# Fitting a nanobody to a phasin domain

How does a binder cover a surface where greasy and charged side chains lie side by side? Burying hydrocarbon is generally favorable, but burying a charge is costly unless a partner replaces the water it loses. The target here, a phasin domain-containing protein from Chlamydiota (possibly just one domain of it), poses this problem across its helices and a proline-rich loop.

Target sequence: MEPVNPNQPPSYNQEFNQSVELFAKSFQGYQEAGFDAQKRQYEKVMNESLTIMKQAAGAMVNSHLQNLRNQLSDDLGKYMQHPDASTKAKIQEDINQLRNSSH

Starting nanobody: DVQLVESGGGLVQPGGSLRLSCAASESIRGFLRMAWYRQGPGEQRELVAVIYAPIIVNYADSVKGRFTISRDNAKNMVYLLMSNLRPEDTAVYYCNRTINGPWGQGTQVTVSS

Structure prediction before any mutation:
């Protein structure tokens, strides 16, 4: 019986998909939070999720996912400067595109 | 830089429970992310559970409702409580704060009748 290779990399597709869902959960939490400290914690999770998406898409050499993640990152920046229904809707559409494009 | 040491694995029958422990060499209070992974023979390492301090957890679909990740900042410990174990849960389990390693030795979980 062959031993497990502890240096074998994780499934980057799984990491990407889970990070999309963590972003979505934290974006919802950010919008629902009643206090700035809670909002800052959700913002940190959103940013870490975007970092993991970037790392995973890069490791998969998947430019389509890289572009979609970059679009989400840019739209989050716009939302943070001017939070309104339009900027929120763009983030929701970006999340949907990421869900539909990843497996 | 930080060392993470897994323990608590063993041989268990289907339907049984185990609690895995991840001991950190430094304070984990500043760690945003902690995760458990597993890897079976010939398999890719799979993300099983992730906890972002203090309020967001997520799980692989295959373990939802059966596994619980938690952290204890005072003890510098992260835990994975595994319930209703199945043969397909057999793997070496690892904890990590990143997706790229370095990886420790892990702890073997074997579910067999």
């Amino acid at each position: 019986m062959e031993p497990v290779n502890p240096n074998q990399p994780p499934s980057y597709n799984q990491e990407f998909n889970q990070s999309v869902e963590l972003f979505a959960k934290s974006f919802q939490g950010y919008q629902e939070a009643g206090f700035d400290a809670q909002k800052r914690q959700y913002e940190k999770v959103m940013n870490e999720s975007l970092t993991i998406m970037k790392q995973a898409a890069g490791a998969m050499v998947n430019s389509h996912l890289q572009n979609l993640r970059n679009q989400l990152s840019d739209d989050l920046g716009k939302y943070m400067q001017h939070p309104d229904a339009s900027t929120k809707a763009k983030i929701q559409e970006d999340i949907n595109q990421l869900r539909n494009s990843s497996h | 830089d930080v060392q993470l040491v897994e323990s608590g694995g063993g041989l268990v029958q289907p339907g049984g429970s185990l609690r895995l422990s991840c001991a950190a060499s430094e304070s984990i209070r500043g760690f945003l992310r902690m995760a458990w992974y597993r890897q079976g023979p010939g398999e890719q390492r799979e993300l099983v559970a992730v906890i972002y301090a203090p309020i967001i957890v997520n799980y692989a679909d295959s373990v939802k409702g059966r596994f619980t990740i938690s952290r204890d900042n005072a003890k510098n410990m992260v835990y994975l409580l595994m319930s209703n174990l199945r043969p397909e849960d057999t793997a070496v389990y690892y904890c990590n704060r990143t997706i790229n390693g370095p990886w420790g030795q892990g702890t073997q979980v074997t579910v067999s009748s």

Numbering is sequential along each chain and follows no antibody scheme. All structures and outcomes are model predictions, untested by experiment. Each round applies swaps to the current lead, the best design so far.

## Round 1

What happens on changing the binder's arginine 33 to lysine, proline 54 to alanine and asparagine 100 to alanine? Arg33, in CDR1, forms a salt bridge with target Glu15 and touches target Ile52. Pro54, in CDR2, meets target Gln41, and Asn100, in CDR3, hydrogen-bonds to target Tyr12.

The variant ranks worse than the start. The model cannot place it reliably, so contacts do not explain the loss.

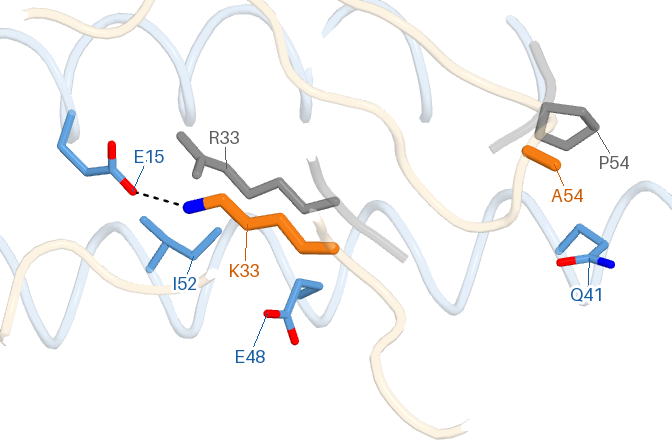
Arginine 33 to lysine and proline 54 to alanine, with old side chains gray, new ones orange, and target residues, including Glu15 and Gln41, blue. Throughout, dashed lines are the polar contacts of just the one model drawn; only those that persist from model to model count as bonds in the text.

## Round 2

How does CDR2 take proline 54 to glutamate, isoleucine 55 to leucine and isoleucine 56 to leucine? Pro54 touches target Gln41, Ile55 target Tyr42, and Ile56 target Leu22, Ser26, Tyr42 and Val45.

This design comes out far ahead and becomes the current lead. Glu54 has no lasting contact, Leu55 reaches both Gln41 and Tyr42, and Leu56 trades Val45 for target Lys25. Leucine branches farther from the backbone and may fit these helices better, though no swap can be credited separately.

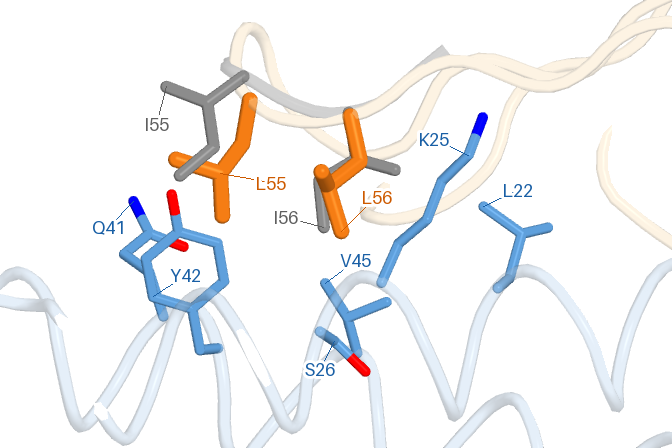
Isoleucines 55 and 56 to leucine, near target Leu22, Lys25, Gln41 and Tyr42.

## Round 3

What follows from methionine 34 to leucine, valine 57 to isoleucine and asparagine 100 to leucine? Met34, in CDR1, has no stable target contact, the backbone of Val57 in CDR2 hydrogen-bonds to target Lys25, and Asn100 bonds to target Tyr12.

The combination ranks worse. Ile57 keeps the backbone bond, but Leu100 only grazes target Tyr12 and Gln55. Losing the Tyr12 bond may outweigh new packing elsewhere against target Pro10 and Ala56.

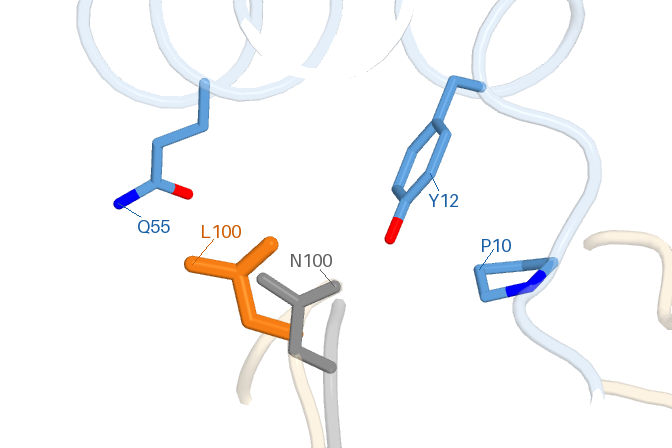
Asparagine 100 to leucine, near target Pro10, Tyr12 and Gln55.

## Round 4

What does asparagine 100 to leucine do alone, replacing the hydrogen-bond partner of target Tyr12?

It too comes out behind. Leu100 again just brushes target Tyr12 and Gln55, while contacts with target Glu15, Leu22 and Tyr42 lapse elsewhere. In this setting, leucine seems to pack too loosely to repay the lost bond.

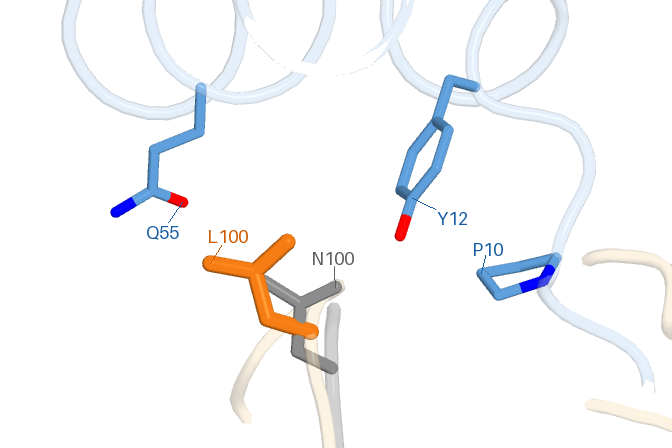
Asparagine 100 to leucine, beside target Tyr12 and Gln55.

## Round 5

How do arginine 33 to lysine and leucine 56 to aspartate fare? Arg33 pairs with target Glu15, and Leu56 lies against target Leu22, Lys25, Ser26 and Tyr42.

The pair ranks far worse, and no dependable arrangement emerges. Burying a carboxylate beside Leu22 and Tyr42 is plausibly costly, but the lysine may also be responsible.

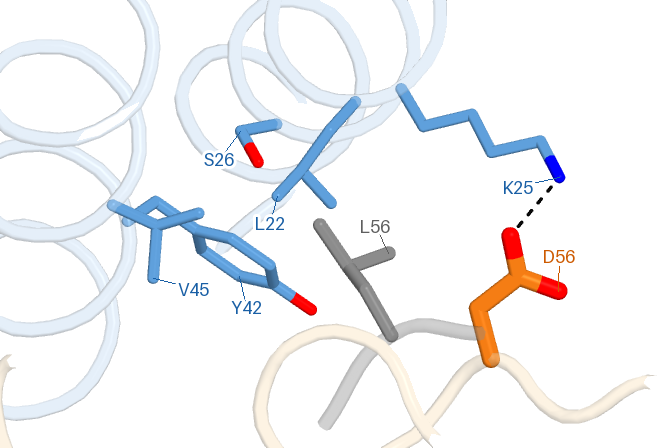
Leucine 56 to aspartate, among target Leu22, Lys25, Ser26 and Tyr42.

## Round 6

What about tyrosine 52 to glutamate, leucine 56 to isoleucine and tyrosine 59 to phenylalanine, all in CDR2? Tyr52 rests on target Leu22, Val45 and Glu48, Leu56 covers the neighboring patch, and Tyr59 skims target Gln18.

The prediction puts this variant far behind. Glu52 still reaches Leu22 and Val45 but brings its negative charge close to Glu48, a likely source of repulsion. Ile56 also gives up target Leu22 and Lys25 for Val45, so the blame may be shared.

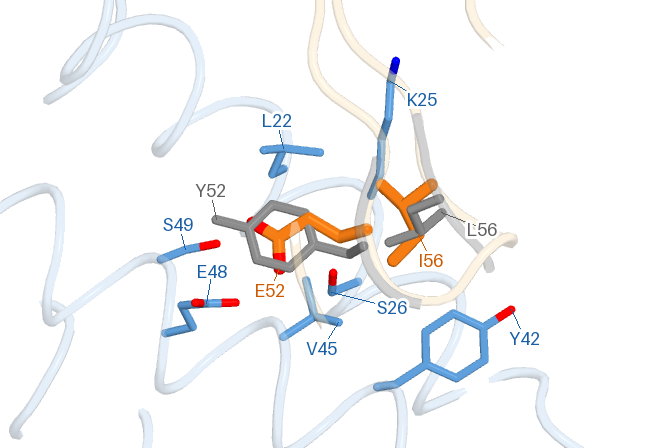
Leucine 56 to isoleucine and tyrosine 52 to glutamate, near target Leu22, Val45 and Glu48.

## Round 7

What is the effect of arginine 33 to proline, at the position contacting target Glu15 and Ile52?

The design ranks far worse and cannot be positioned with confidence. Proline offers no charge for a salt bridge and constrains the backbone, and either could matter.

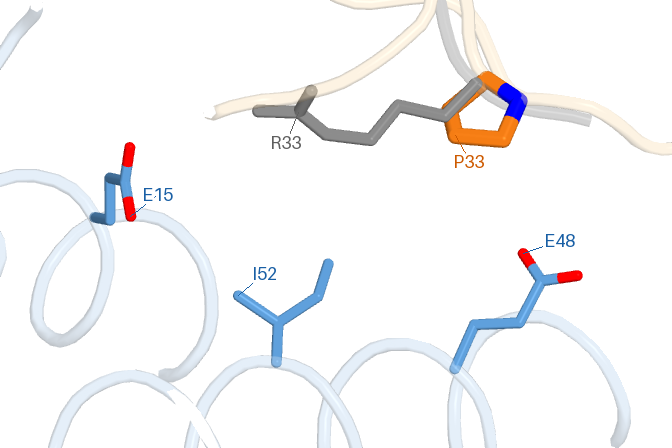
Arginine 33 to proline, near target Glu15, Glu48 and Ile52.

## Round 8

How does alanine 53 to leucine play out in CDR2, where the alanine scarcely reaches target Gln41?

It ranks better, and Leu53 is carried forward. The longer side chain settles against Gln41, probably filling space that a methyl group leaves open, although binder Leu32 loses touch with target Val45.

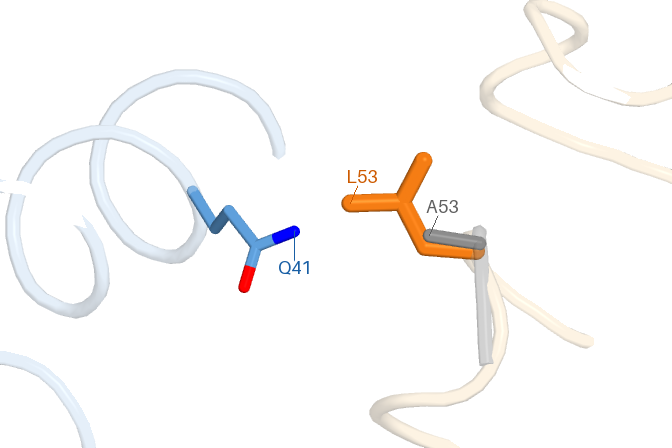
Alanine 53 to leucine, beside target Gln41.

## Round 9

What comes of leucine 53 to isoleucine, tyrosine 59 to lysine and isoleucine 99 to valine? Leu53 meets target Gln41 and Tyr59 grazes target Gln18, while Ile99, in CDR3, nestles among target Tyr12, Glu15, Ile52 and Gln55.

Together they come out far behind, with no trustworthy placement. Shortening the well-surrounded Ile99 is one possible cause, but it is not isolated.

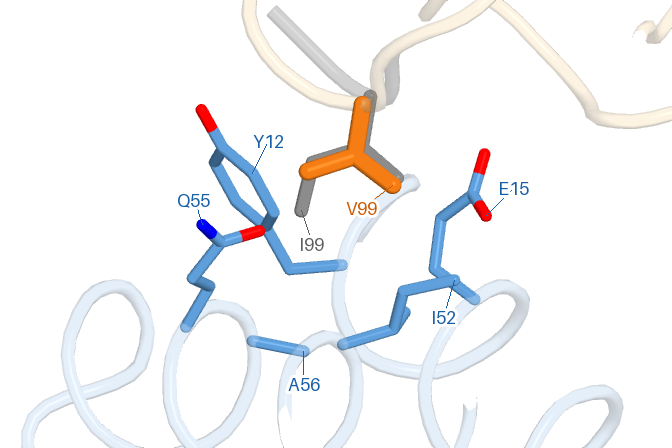
Isoleucine 99 to valine, among target Tyr12, Glu15, Ile52 and Gln55.

## Round 10

What results from asparagine 100 to alanine, given the asparagine's hydrogen bond to target Tyr12?

The swap ranks worse. Ala100 makes no persistent contact, and binder Ile99 loses target Ile52. The bond appears to be given up with nothing in return.

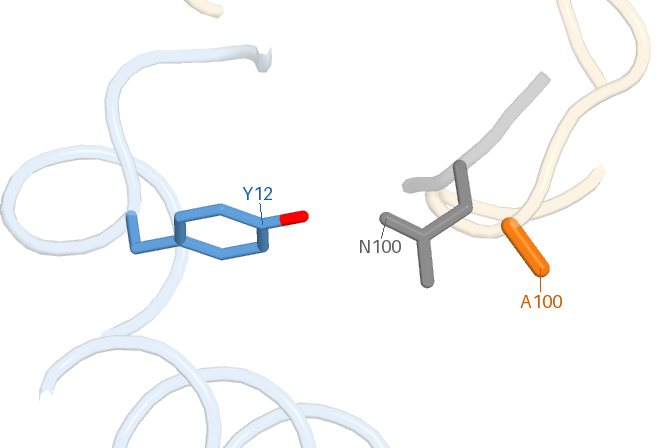
Asparagine 100 to alanine, beside target Tyr12.

## Round 11

How does the lead respond to arginine 33 to lysine, leucine 55 to glutamine and isoleucine 99 to alanine? Arg33 and Ile99 share target Glu15 and Ile52 as partners, and Leu55 leans on target Gln41 and Tyr42.

The variant falls far behind in the prediction. Its geometry is too uncertain to read, though disturbing all three CDRs may remove too much support.

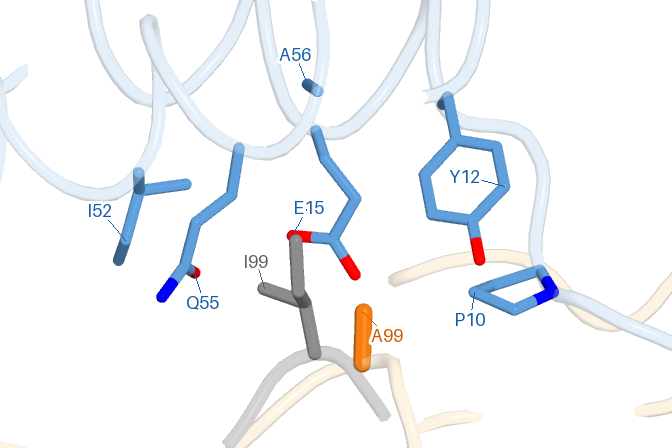
Isoleucine 99 to alanine, overlaid on the earlier design's pose, near target Tyr12, Ile52 and Gln55.

## Round 12

What of arginine 33 to leucine, tyrosine 59 to tryptophan and asparagine 100 to leucine? The old residues respectively pair with target Glu15, skim target Gln18 and bond to target Tyr12.

This set ranks far worse, and the model finds no convincing complex. Neither leucine can make its predecessor's polar bond, which may contribute.

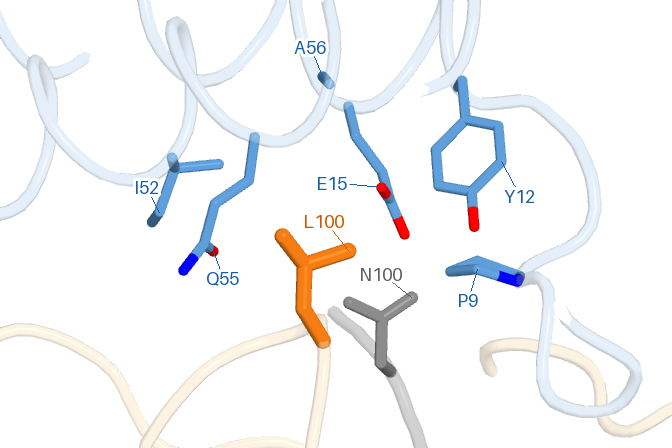
Asparagine 100 to leucine, with target Pro9, Tyr12 and Gln55.

## Round 13

Where does leucine 32 to valine leave the design? This CDR1 leucine lies against target Lys44 and Glu48.

It comes out ahead, and Val32 joins the current lead. Both contacts survive, while binder Arg33, Leu53 and Ile99 gain target Glu48, Val45 and Ala56, respectively. The smaller side chain may let the loops seat more closely, even as some framework contacts near the target's N-terminus disappear.

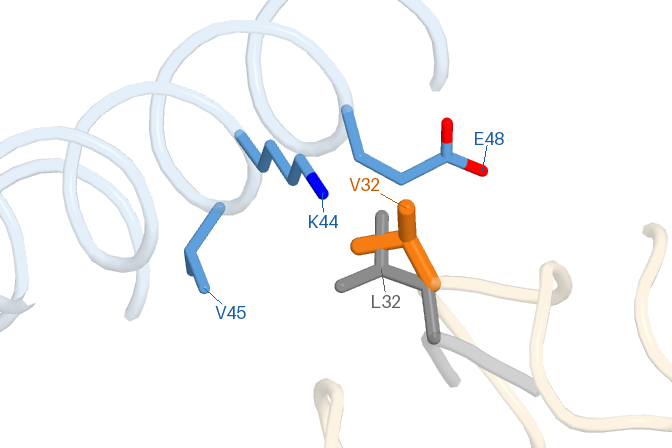
Leucine 32 to valine, near target Lys44, Val45 and Glu48.

## Round 14

What happens with arginine 33 to phenylalanine and leucine 53 to phenylalanine? Arg33 now engages target Glu15, Glu48 and Ile52, and Leu53 target Gln41 and Val45.

The result ranks far worse, and the nanobody sits differently. Phe53 contacts target Gln41, Lys44 and Val45, but Phe33 merely brushes Glu48. The missing salt bridge is a likely contributor.

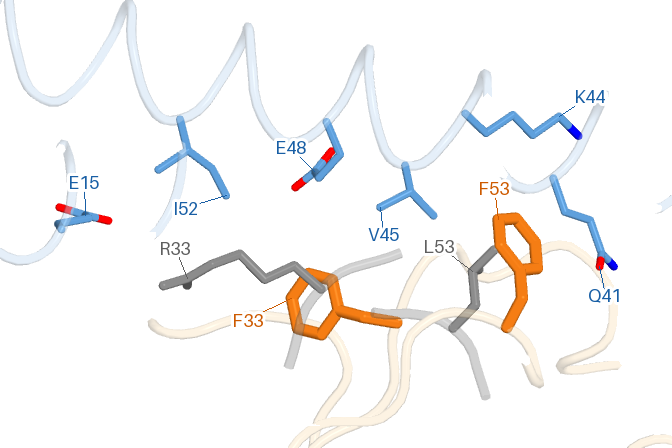
Leucine 53 and arginine 33 to phenylalanine, near target Glu15, Gln41, Val45 and Glu48.

## Round 15

How do arginine 33 to aspartate, tyrosine 52 to isoleucine and leucine 56 to methionine compare with the lead? Arg33 contacts target Glu15 and Glu48, while Tyr52 and Leu56 both touch target Leu22 and its surroundings.

They land far behind, without a reliable structure. Aspartate would be expected to repel the two glutamates, though the other swaps may add to the damage.

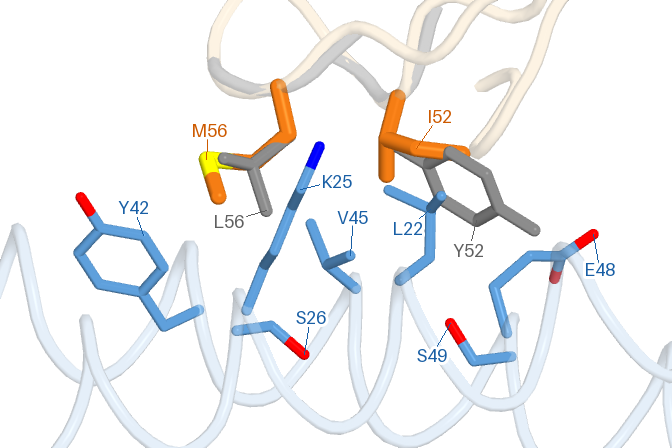
Leucine 56 to methionine and tyrosine 52 to isoleucine, overlaid on the earlier design's pose, near target Leu22, Tyr42 and Val45.

## Round 16

What do leucine 55 to threonine and asparagine 100 to isoleucine bring? Leu55 covers target Gln41 and Tyr42, and Asn100 both bonds to and rests against target Tyr12.

The design ranks far worse. Thr55 holds no steady contact, Ile100 only grazes target Gln55, and binder Leu56 shifts from target Lys25 and Ser26 to Val45. Loosening two separate parts of the interface probably explains the drop.

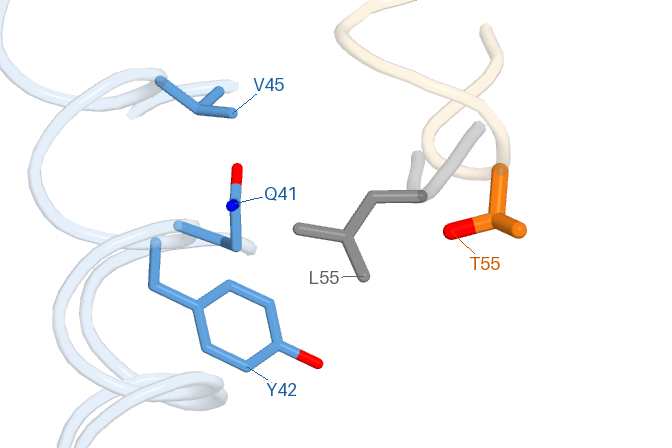
Leucine 55 to threonine, near target Gln41, Tyr42 and Val45.

## Round 17

What follows from tyrosine 52 to phenylalanine, leucine 53 to histidine and tyrosine 59 to leucine? Tyr52 touches target Leu22, Val45 and Glu48, Leu53 meets target Gln41 and Val45, and Tyr59 skims target Gln18.

The variant comes out far behind. Phe52 keeps the tyrosine's partners, but His53 makes only glancing contacts and Leu59 none that last. Poorer packing at position 53 may matter, though the lost hydroxyl at 52 and ring at 59 cannot be excluded.

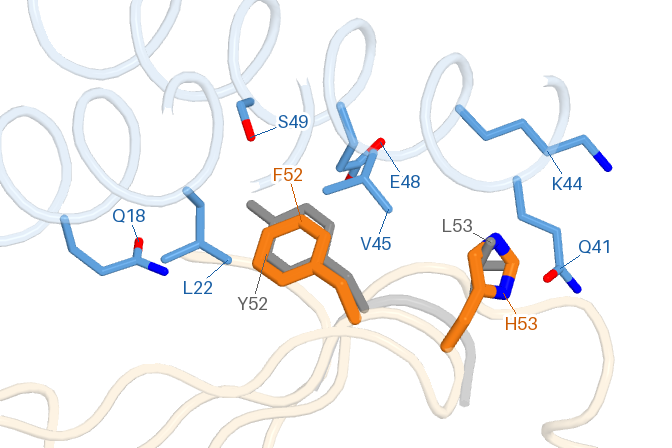
Tyrosine 52 to phenylalanine and leucine 53 to histidine, near target Leu22, Gln41, Val45 and Glu48.

## Round 18

What does arginine 33 to lysine do by itself? The arginine pairs with target Glu15 and lies along target Glu48 and Ile52.

It ranks far worse. Lys33 retains the salt bridge and Ile52 but loses Glu48. Binder Ile99 also parts from target Ile52 and Gln55, and binder Asn58 from target Gln18. Charge alone seems insufficient, and arginine's broad, flat guanidinium group may help organize the nearby packing.

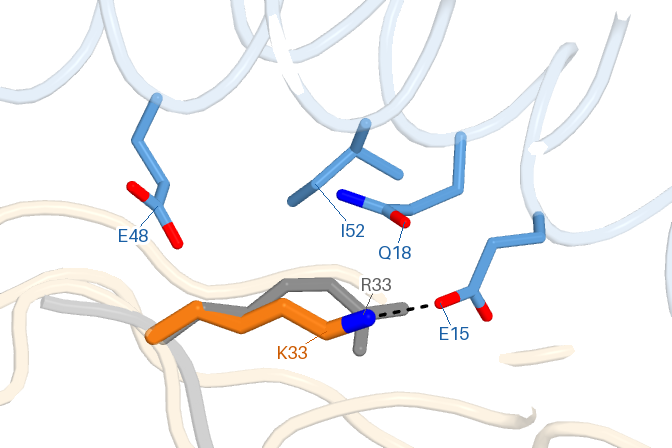
Arginine 33 to lysine, near target Glu15, Glu48 and Ile52.

## Round 19

How does CDR3 take threonine 98 to aspartate with asparagine 100 to leucine? Thr98 has no stable target contact, while Asn100 touches and bonds to target Tyr12.

The pair ranks better, and both swaps are kept. Asp98 hydrogen-bonds to target Gln55, and Leu100 now sits against Tyr12 and Gln55, although binder Leu56 loses target Leu22 and Ser26, and binder Leu47 target Gln18. The new bond may hold the loop where leucine can pack, unlike in round 4. However, Asp98 is never tried alone, and the lead has since acquired Val32 and Leu53.

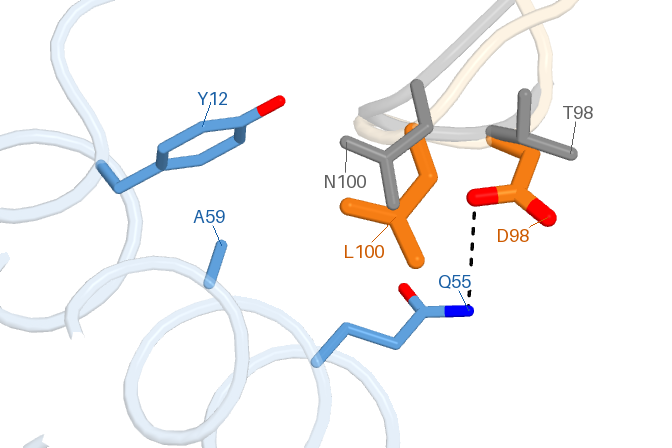
Asparagine 100 to leucine and threonine 98 to aspartate, near target Tyr12, Gln55 and Ala59.

## What the predictions favor

The round 19 design is the best overall and ranks far better than the start. It carries Val32, Leu53, Glu54, Leu55, Leu56, Asp98 and Leu100, and its interface is predicted with confidence.

Final nanobody: DVQLVESGGGLVQPGGSLRLSCAASESIRGFVRMAWYRQGPGEQRELVAVIYLELLVNYADSVKGRFTISRDNAKNMVYLLMSNLRPEDTAVYYCNRDILGPWGQGTQVTVSS

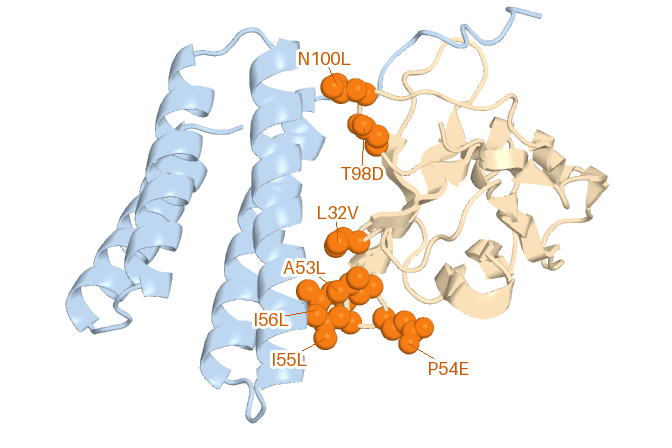
The final complex, with the target pale blue, the binder pale orange and side chains that differ from the start as orange spheres.

The predictions favor arginine at binder position 33, paired with target Glu15 and lying against target Glu48 and Ile52. Every variant that replaces it falls behind, even with lysine. Beside it, valine is preferred to leucine at 32.

In CDR2, the favored designs cover the target's Leu22, Lys25, Gln41, Tyr42 and Val45 with tyrosine at 52 and leucines at 53, 55 and 56. Of these, only Leu53 has its benefit shown by a single swap.

In CDR3, they keep isoleucine at 99, between target Tyr12 and Ile52. Position 100 appears to need real contact with Tyr12, through either asparagine's hydrogen bond or the leucine packing seen alongside Asp98. The binder's framework Tyr37, Gln44 and Trp103 extend the interface around target Pro10.

The predictions argue against replacing Arg33 or giving up the bond at 100 without compensation. More tentatively, because these swaps come in combinations, they disfavor acidic residues at 52 or 56, polar ones at 53 or 55, and shorter ones at 99.